This site on the riboflavin synthase of Halobacteria poses a mixed chemical problem. A largely hydrophobic helical surface lies beside loops that combine aromatic rings, charges and backbone polar groups, so a binder must cover greasy side chains without stranding polar atoms. All structures here are models, and each effect on binding comes from calculation rather than measurement.

Target: MFTGIVEATGEVVSIEDADEGRRIEVAAPFSADLEGGQSVAISGACLTVEAFDAERFELFLSEETLERTYLDSIAVGDAVNLERALPADGRFDGHFVQGHVDGVGEVTHVEQVGDDWYFGFSLPDSLARYVVEKGSIAVDGISLTVADLRADEFTVAVIPATYDRTTLSEKSIGDPVHLEVDVVAKYVERLTEGYR

Starting nanobody: QVQLQESGGGLVQAGGSLRLSCVASGRSILFMIMVWFRQAPGKERKFVAAILNISIQYAESVKGRFTISRDNAKNTVHLQMNSLKPEDTAVYYCHSRDLEEEKVYWGKGTQVTVSS

Predicted starting complex, target first:
């Protein structure tokens, strides 16, 4: 379980193809503090730590993960957003993020206005019913608030701290992002399905 | 086992306000989607509002008039209902979805009656 408050960025330092999947290693500032079997969100995808040392940790990406995410196209040197799963007594500052990527969107717009950044992202048709203006959405594991909403696109305003602390500072138009819609929106849609 | 207890219902004139409370016992609401439903006489139960931490949703018919909030220290969710209309008359139910147990719970409801 995650909050969408990114702790740090990491760097992909190794990629090895394996039977029915892929192993990657990620350099991370908190790698020494990990435990084997711990969950870490990698740009919003919940993955299990298989091995680690003081500088890096290893993850296995199943064929299903590679198929449902853009992680099949990452390269050595790429930055990723990192969040460790909440401890039992952890703070809950963002919104609830499962680490289950619902779809992949693309950056459609990047603009700086004053100190703030504005990003646009494409919105897959399958997710549109779950996204509302002023609602929460996770973009590459980052908890963000929807500013403007259209049928095939949404925008967010990003403060400098979030821009600098996350992979958003490295995104360009056309780059993929993981999207996870708000679990409240999914549940409400399910609860209202079949009204009348 | 979670039990939900609603309170704060009653009779109020149109344009008035009421504040509903739902107290949960048995488990913390920290990782629960807390939901208000209402059921008017002879009608199906309808969604009103939902909250999980900062994530909030409202039915269009109550947006701008109702405010859902939670008090984690008291394990309680509230529904502040302002500018009440006769069509808001219903039994209001507290509902929860426990994301850890994957279980749902319902309260017994509280009656809200808005007179013209």
């Amino acid at each position: 379980m995650f909050t969408g408050i990114v702790e740090a960025t990491g760097e992909v330092v190794s990629i090895e193809d394996a039977d029915e999947g892929r192993r990657i290693e990620v350099a991370a500032p908190f790698s020494a503090d990990l435990e084997g079997g711990q969950s870490v969100a990698i740009s919003g995808a919940c993955l299990t730590v298989e091995a680690f040392d003081a500088e890096r940790f290893e993850l296995f990406l199943s064929e299903e993960t590679l198929e449902r995410t853009y992680l099949d196209s990452i390269a050595v040197g790429d930055a990723v957003n990192l969040e460790r799963a909440l401890p039992a007594d952890g703070r809950f500052d963002g919104h609830f993020v499962q680490g289950h990527v619902d779809g992949v969107g693309e950056v459609t717009h990047v603009e700086q206005v004053g100190d703030d950044w504005y990003f646009g992202f494409s919105l897959p048709d399958s997710l549109a019913r779950y996204v509302v203006e002023k609602g929460s959405i996770a973009v590459d594991g980052i908890s963000l608030t929807v500013a403007d909403l259209r049928a095939d696109e949404f925008t967010v305003a990003v403060i400098p701290a979030t821009y600098d602390r996350t992979t958003l500072s490295e995104k360009s138009i056309g780059d993929p992002v993981h999207l996870e819609v708000d679990v409240v929106a999914k549940y409400v849609e399910r609860l209202t399905e079949g009204y009348r | 086992q979670v039990q939900l207890q609603e309170s704060g219902g009653g009779l109020v004139q149109a344009g008035g306000s009421l504040r509903l409370s739902c107290v949960a016992s048995g488990r913390s609401i920290l990782f629960m989607i807390m939901v208000w439903f209402r059921q008017a006489p002879g009608k199906e139960r309808k969604f009103v509002a939902a909250i999980l931490n900062i994530s909030i949703q409202y039915a269009e018919s109550v947006k701008g008039r109702f405010t859902i909030s939670r008090d984690n220290a008291k394990n309680t969710v509230h529904l502040q209902m302002n500018s009440l209309k006769p069509e808001d008359t219903a039994v209001y139910y507290c509902h929860s979805r426990d994301l850890e147990e994957e279980k749902v719970y319902w309260g017994k409801g509280t009656q809200v009656t808005v007179s013209s």

Numbering runs sequentially along each chain. Mutations are always in the nanobody, and each variant is compared with its parent, the best design so far.

## Variant 1: positions 33, 53 and 104

Changing isoleucine 33 to arginine, asparagine 53 to serine and valine 104 to leucine is computed to be strongly unfavorable. No reliable pose emerges. In the parent, Ile33 of CDR1 covers target Val183, Val184 and Tyr187, Asn53 of CDR2 hydrogen-bonds to the target's loop backbone, and Val104 of CDR3 is peripheral. Burying arginine's charge is a plausible cause, though untested alone.

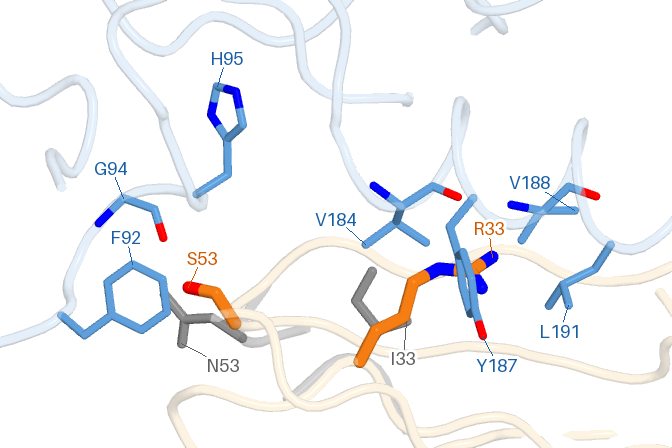
Isoleucine 33 to arginine and asparagine 53 to serine, overlaid on the parent's pose near target Phe92, Val184 and Tyr187, with old side chains gray, new ones orange and target residues blue. The close-ups each come from a single predicted structure, whose polar contacts are dashed; the text follows the consensus of the predictions, so the two can differ.

## Variant 2: position 30

Leucine 30 to arginine, in CDR1, is computed to be favorable. Leucine rests on target Phe92, whereas arginine lies against target Asp89 and hydrogen-bonds to the backbone of Ala88 and Gly90. Its long reach and donor-rich tip probably suit this loop's carbonyls. This variant becomes the parent.

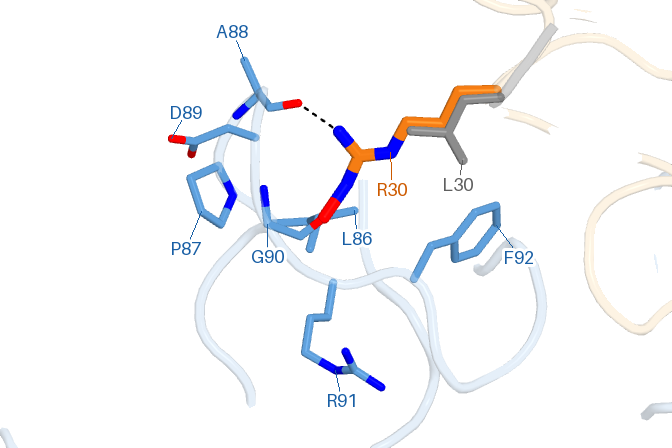
Leucine 30 to arginine, with target Ala88, Asp89, Gly90 and Phe92.

## Variant 3: positions 33, 99 and 104

Together, isoleucine 33 to valine, leucine 99 to phenylalanine and valine 104 to glutamate are computed to be favorable. In CDR3, Phe99 keeps leucine's contacts with target Phe96 and Val183 and adds Tyr187. Val33 gives up target Val183, while Glu104 remains marginal. Aromatic packing may help, but the credit is shared, and all three mutations carry forward.

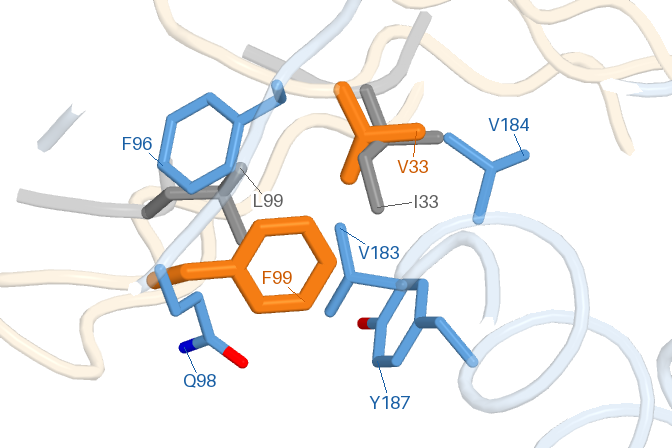
Leucine 99 to phenylalanine and isoleucine 33 to valine, with target Phe96, Val183, Val184 and Tyr187.

## Variant 4: position 54

Isoleucine 54 to tyrosine, in CDR2, is computed to be highly unfavorable. Isoleucine fits against target Gly94 and His95, but tyrosine only grazes the loop. Val33 and Leu52 of the nanobody also lose packing, suggesting that the bulky ring disturbs the surrounding fit.

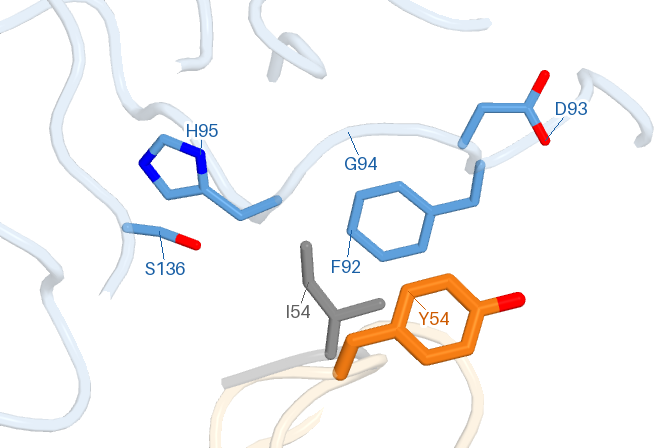
Isoleucine 54 to tyrosine, with target Phe92, Asp93, Gly94 and His95.

## Variant 5: position 97

The effect of arginine 97 to glutamate, in CDR3, is computed to be strongly unfavorable. Glutamate replaces a like-charge encounter with target Arg190 by a salt bridge, and hydrogen-bonds to Tyr187. However, the nanobody's Val33, Leu52 and Phe99 lose contact with target Val184, Phe92 and Phe96, respectively. The lost packing may outweigh an attractive charge pair.

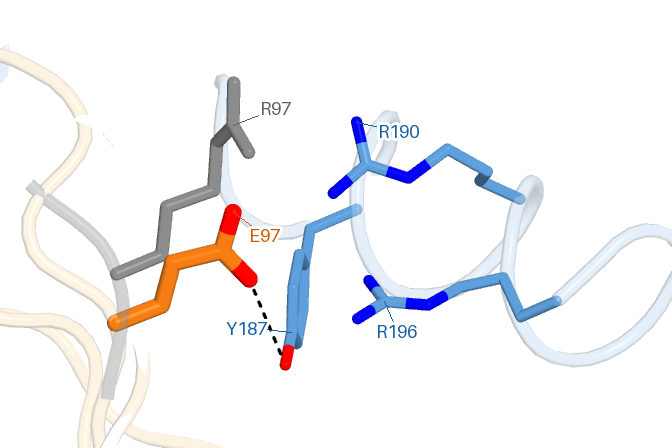
Arginine 97 to glutamate, with target Tyr187 and Arg190.

## Variant 6: positions 53, 57 and 97

Combining asparagine 53 to histidine, glutamine 57 to glutamate and arginine 97 to lysine is computed to be favorable. His53 preserves the hydrogen bonds to the backbone of target Phe92 and Gly94. Glu57, in CDR2, keeps target Val188 but loses Ala185, and Lys97 still lies on target Tyr187 near Arg190. These contacts do not explain the gain. The new parent carries all three mutations.

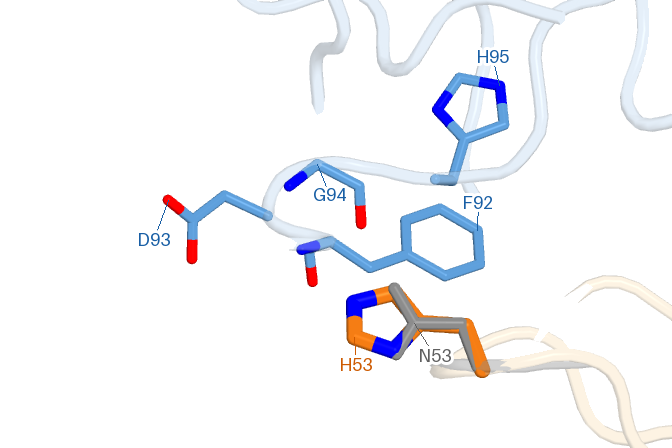
Asparagine 53 to histidine, with target Phe92 and Gly94.

## Variant 7: positions 30, 53 and 57

Arginine 30 to tyrosine, with histidine 53 to asparagine and glutamate 57 to glutamine, is computed to be very unfavorable. Tyr30 abandons the backbone of target Ala88 and Gly90 for Arg91 and Phe92. It bonds to the target's Phe92 backbone, which Asn53 no longer does, while Gln57 adds target Val184. The rearranged hydrogen bonds may be responsible.

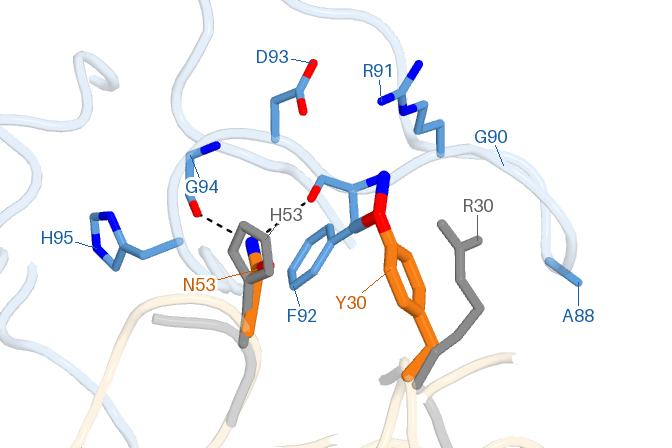
Arginine 30 to tyrosine and histidine 53 to asparagine, with target Ala88, Gly90, Arg91 and Phe92.

## Variant 8: positions 52, 55 and 100

Leucine 52 to tyrosine, serine 55 to glutamine and glutamate 100 to alanine are jointly computed to be strongly unfavorable. The complex cannot be modelled with confidence. In the parent, Leu52 contacts target Phe96 and Val184, Ser55 hydrogen-bonds to target Asp182, and Glu100 bonds to the target's Met1 backbone. Crowding in CDR2 or removal of that last bond could each contribute.

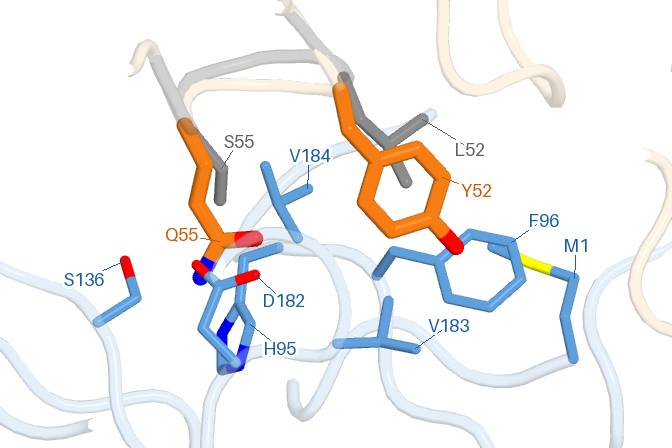
Leucine 52 to tyrosine and serine 55 to glutamine, overlaid on the parent's pose near target Phe96, Asp182 and Val184.

## Variant 9: position 31

Phenylalanine 31 to tryptophan, in CDR1, is computed to be unfavorable. Tryptophan retains target Met1, Leu86 and Phe92, and exchanges packing on Ala88 for a backbone hydrogen bond. The larger ring may fit less comfortably, though the contacts show no clear defect.

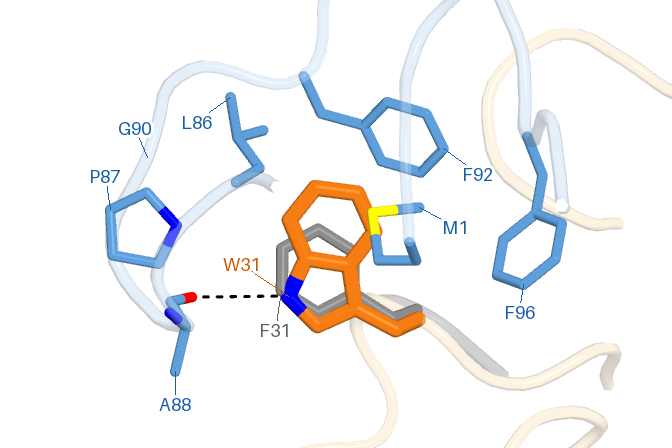
Phenylalanine 31 to tryptophan, with target Met1, Leu86, Ala88 and Phe92.

## Variant 10: position 30

On its own, arginine 30 to histidine is computed to be highly unfavorable. Histidine settles on target Phe92, much as leucine does, and the bonds to Ala88 and Gly90 disappear. It is probably too short to replace arginine.

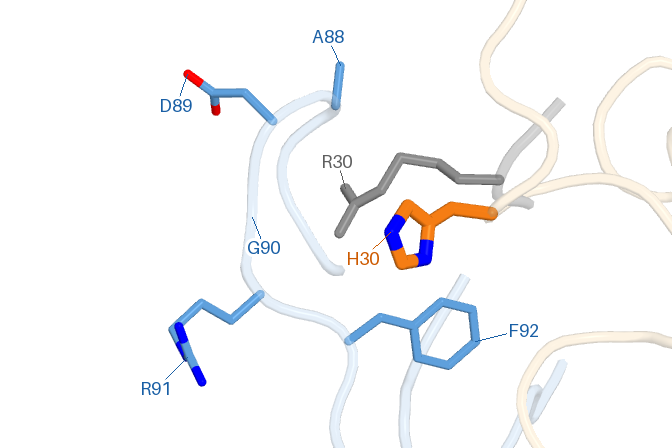
Arginine 30 to histidine, with target Ala88, Gly90 and Phe92.

## Variant 11: positions 30, 52 and 104

A variant with arginine 30 to glutamate, leucine 52 to isoleucine and glutamate 104 to glutamine is computed to be very unfavorable. Glu30 cannot donate hydrogen bonds to carbonyls and shifts onto target Phe92. Ile52 adds target Val183, and Gln104 stays peripheral. Position 30 is a likely contributor, but is not isolated here.

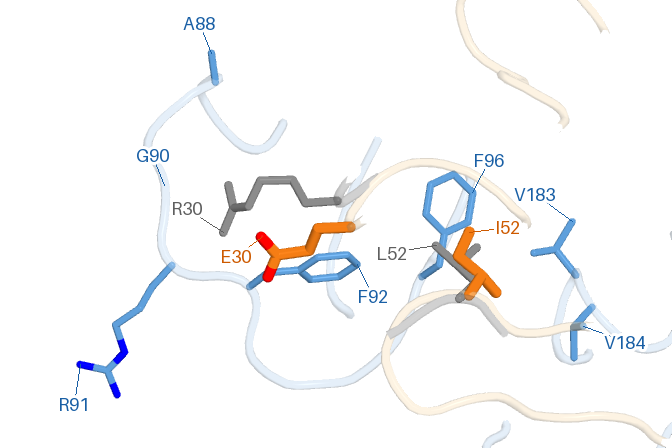
Leucine 52 to isoleucine and arginine 30 to glutamate, with target Gly90, Phe92, Phe96 and Val183.

## Variant 12: position 52

Trimming leucine 52 to alanine is computed to be strongly unfavorable. Alanine still touches target Phe96 but no longer reaches Val184, probably leaving a hydrophobic space underfilled. The nanobody's Glu100 also loses its bond to target Met1.

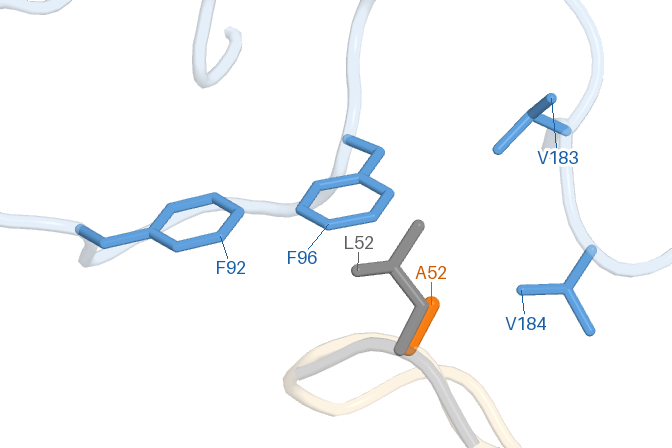
Leucine 52 to alanine, with target Phe96 and Val184.

## Variant 13: position 50

Alanine 50 to asparagine, in CDR2, is computed to be highly unfavorable. No dependable binding geometry results. Alanine only brushes target Val184 and Val188, but a larger, polar amide may find neither room nor partners there.

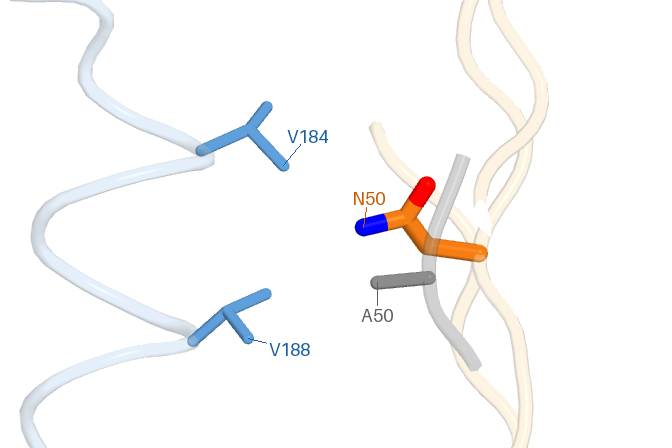
Alanine 50 to asparagine, with target Val184 and Val188.

## Variant 14: position 52

For leucine 52 to arginine, the effect is computed to be very unfavorable. The pose is too uncertain to assign contacts. Leucine's site against target Phe96 and Val184 presumably accommodates a long, charged side chain poorly.

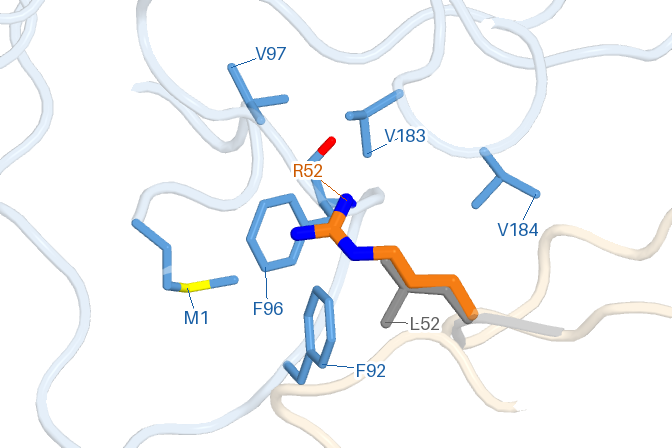
Leucine 52 to arginine, overlaid on the parent's pose near target Phe96, Val183 and Val184.

## Variant 15: position 55

Serine 55 to leucine is computed to be strongly unfavorable. Leucine keeps target Val184 and adds His95, but presses on Asp182 without serine's hydrogen bond. Covering a carboxylate with hydrocarbon is probably costly.

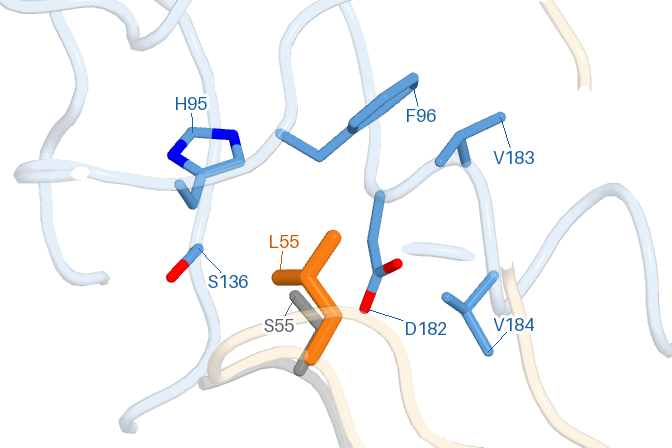
Serine 55 to leucine, with target His95, Asp182 and Val184.

## Variant 16: positions 30, 99 and 100

Taken together, arginine 30 to lysine, phenylalanine 99 to methionine and glutamate 100 to glutamine are computed to be highly unfavorable. Lys30 bonds to target Gly90 but not Ala88, Met99 loses target Tyr187, and Gln100 forfeits the bond to target Met1. Each conservative mutation sheds an interaction, so the losses may accumulate.

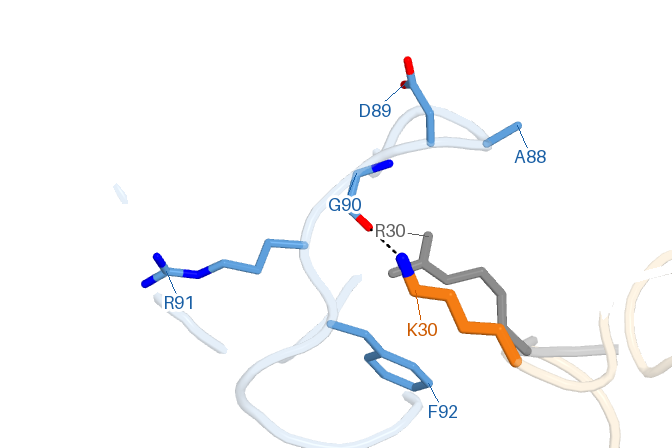
Arginine 30 to lysine, with target Ala88, Gly90 and Phe92.

## What this target wants

The best design is variant 6, with a confidently modelled interface and predicted binding far better than the start.

Final nanobody: QVQLQESGGGLVQAGGSLRLSCVASGRSIRFMVMVWFRQAPGKERKFVAAILHISIEYAESVKGRFTISRDNAKNTVHLQMNSLKPEDTAVYYCHSKDFEEEKEYWGKGTQVTVSS

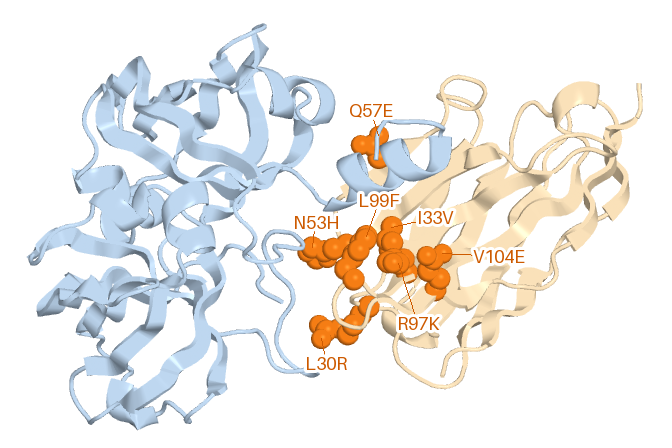
The final complex, with the target pale blue, the nanobody pale orange and side chains that differ from the start as orange spheres.

The predictions favor hydrophobic coverage of the target's helix and neighboring Phe96, supplied by nanobody Val33, Val35, Phe37, Phe47, Leu52 and Phe99, with Phe31 against target Met1, Leu86 and Phe92. They prefer a medium aliphatic side chain at nanobody positions 52 and 54, and a small one at 50.

Around this core, they favor well-placed hydrogen bonds, especially from Arg30 to the target's Ala88 and Gly90 backbone and from Ser55 to target Asp182. The final model also bonds nanobody His53 to the target's loop backbone, Glu100 to target Met1 and nanobody His95 to target Tyr187, though none is tested alone.

They disfavor larger rings at 31 and 54, charge or a cavity at 52, and glutamate at 97. A new salt bridge or hydrogen bond is no guarantee of better predicted binding when existing packing is lost.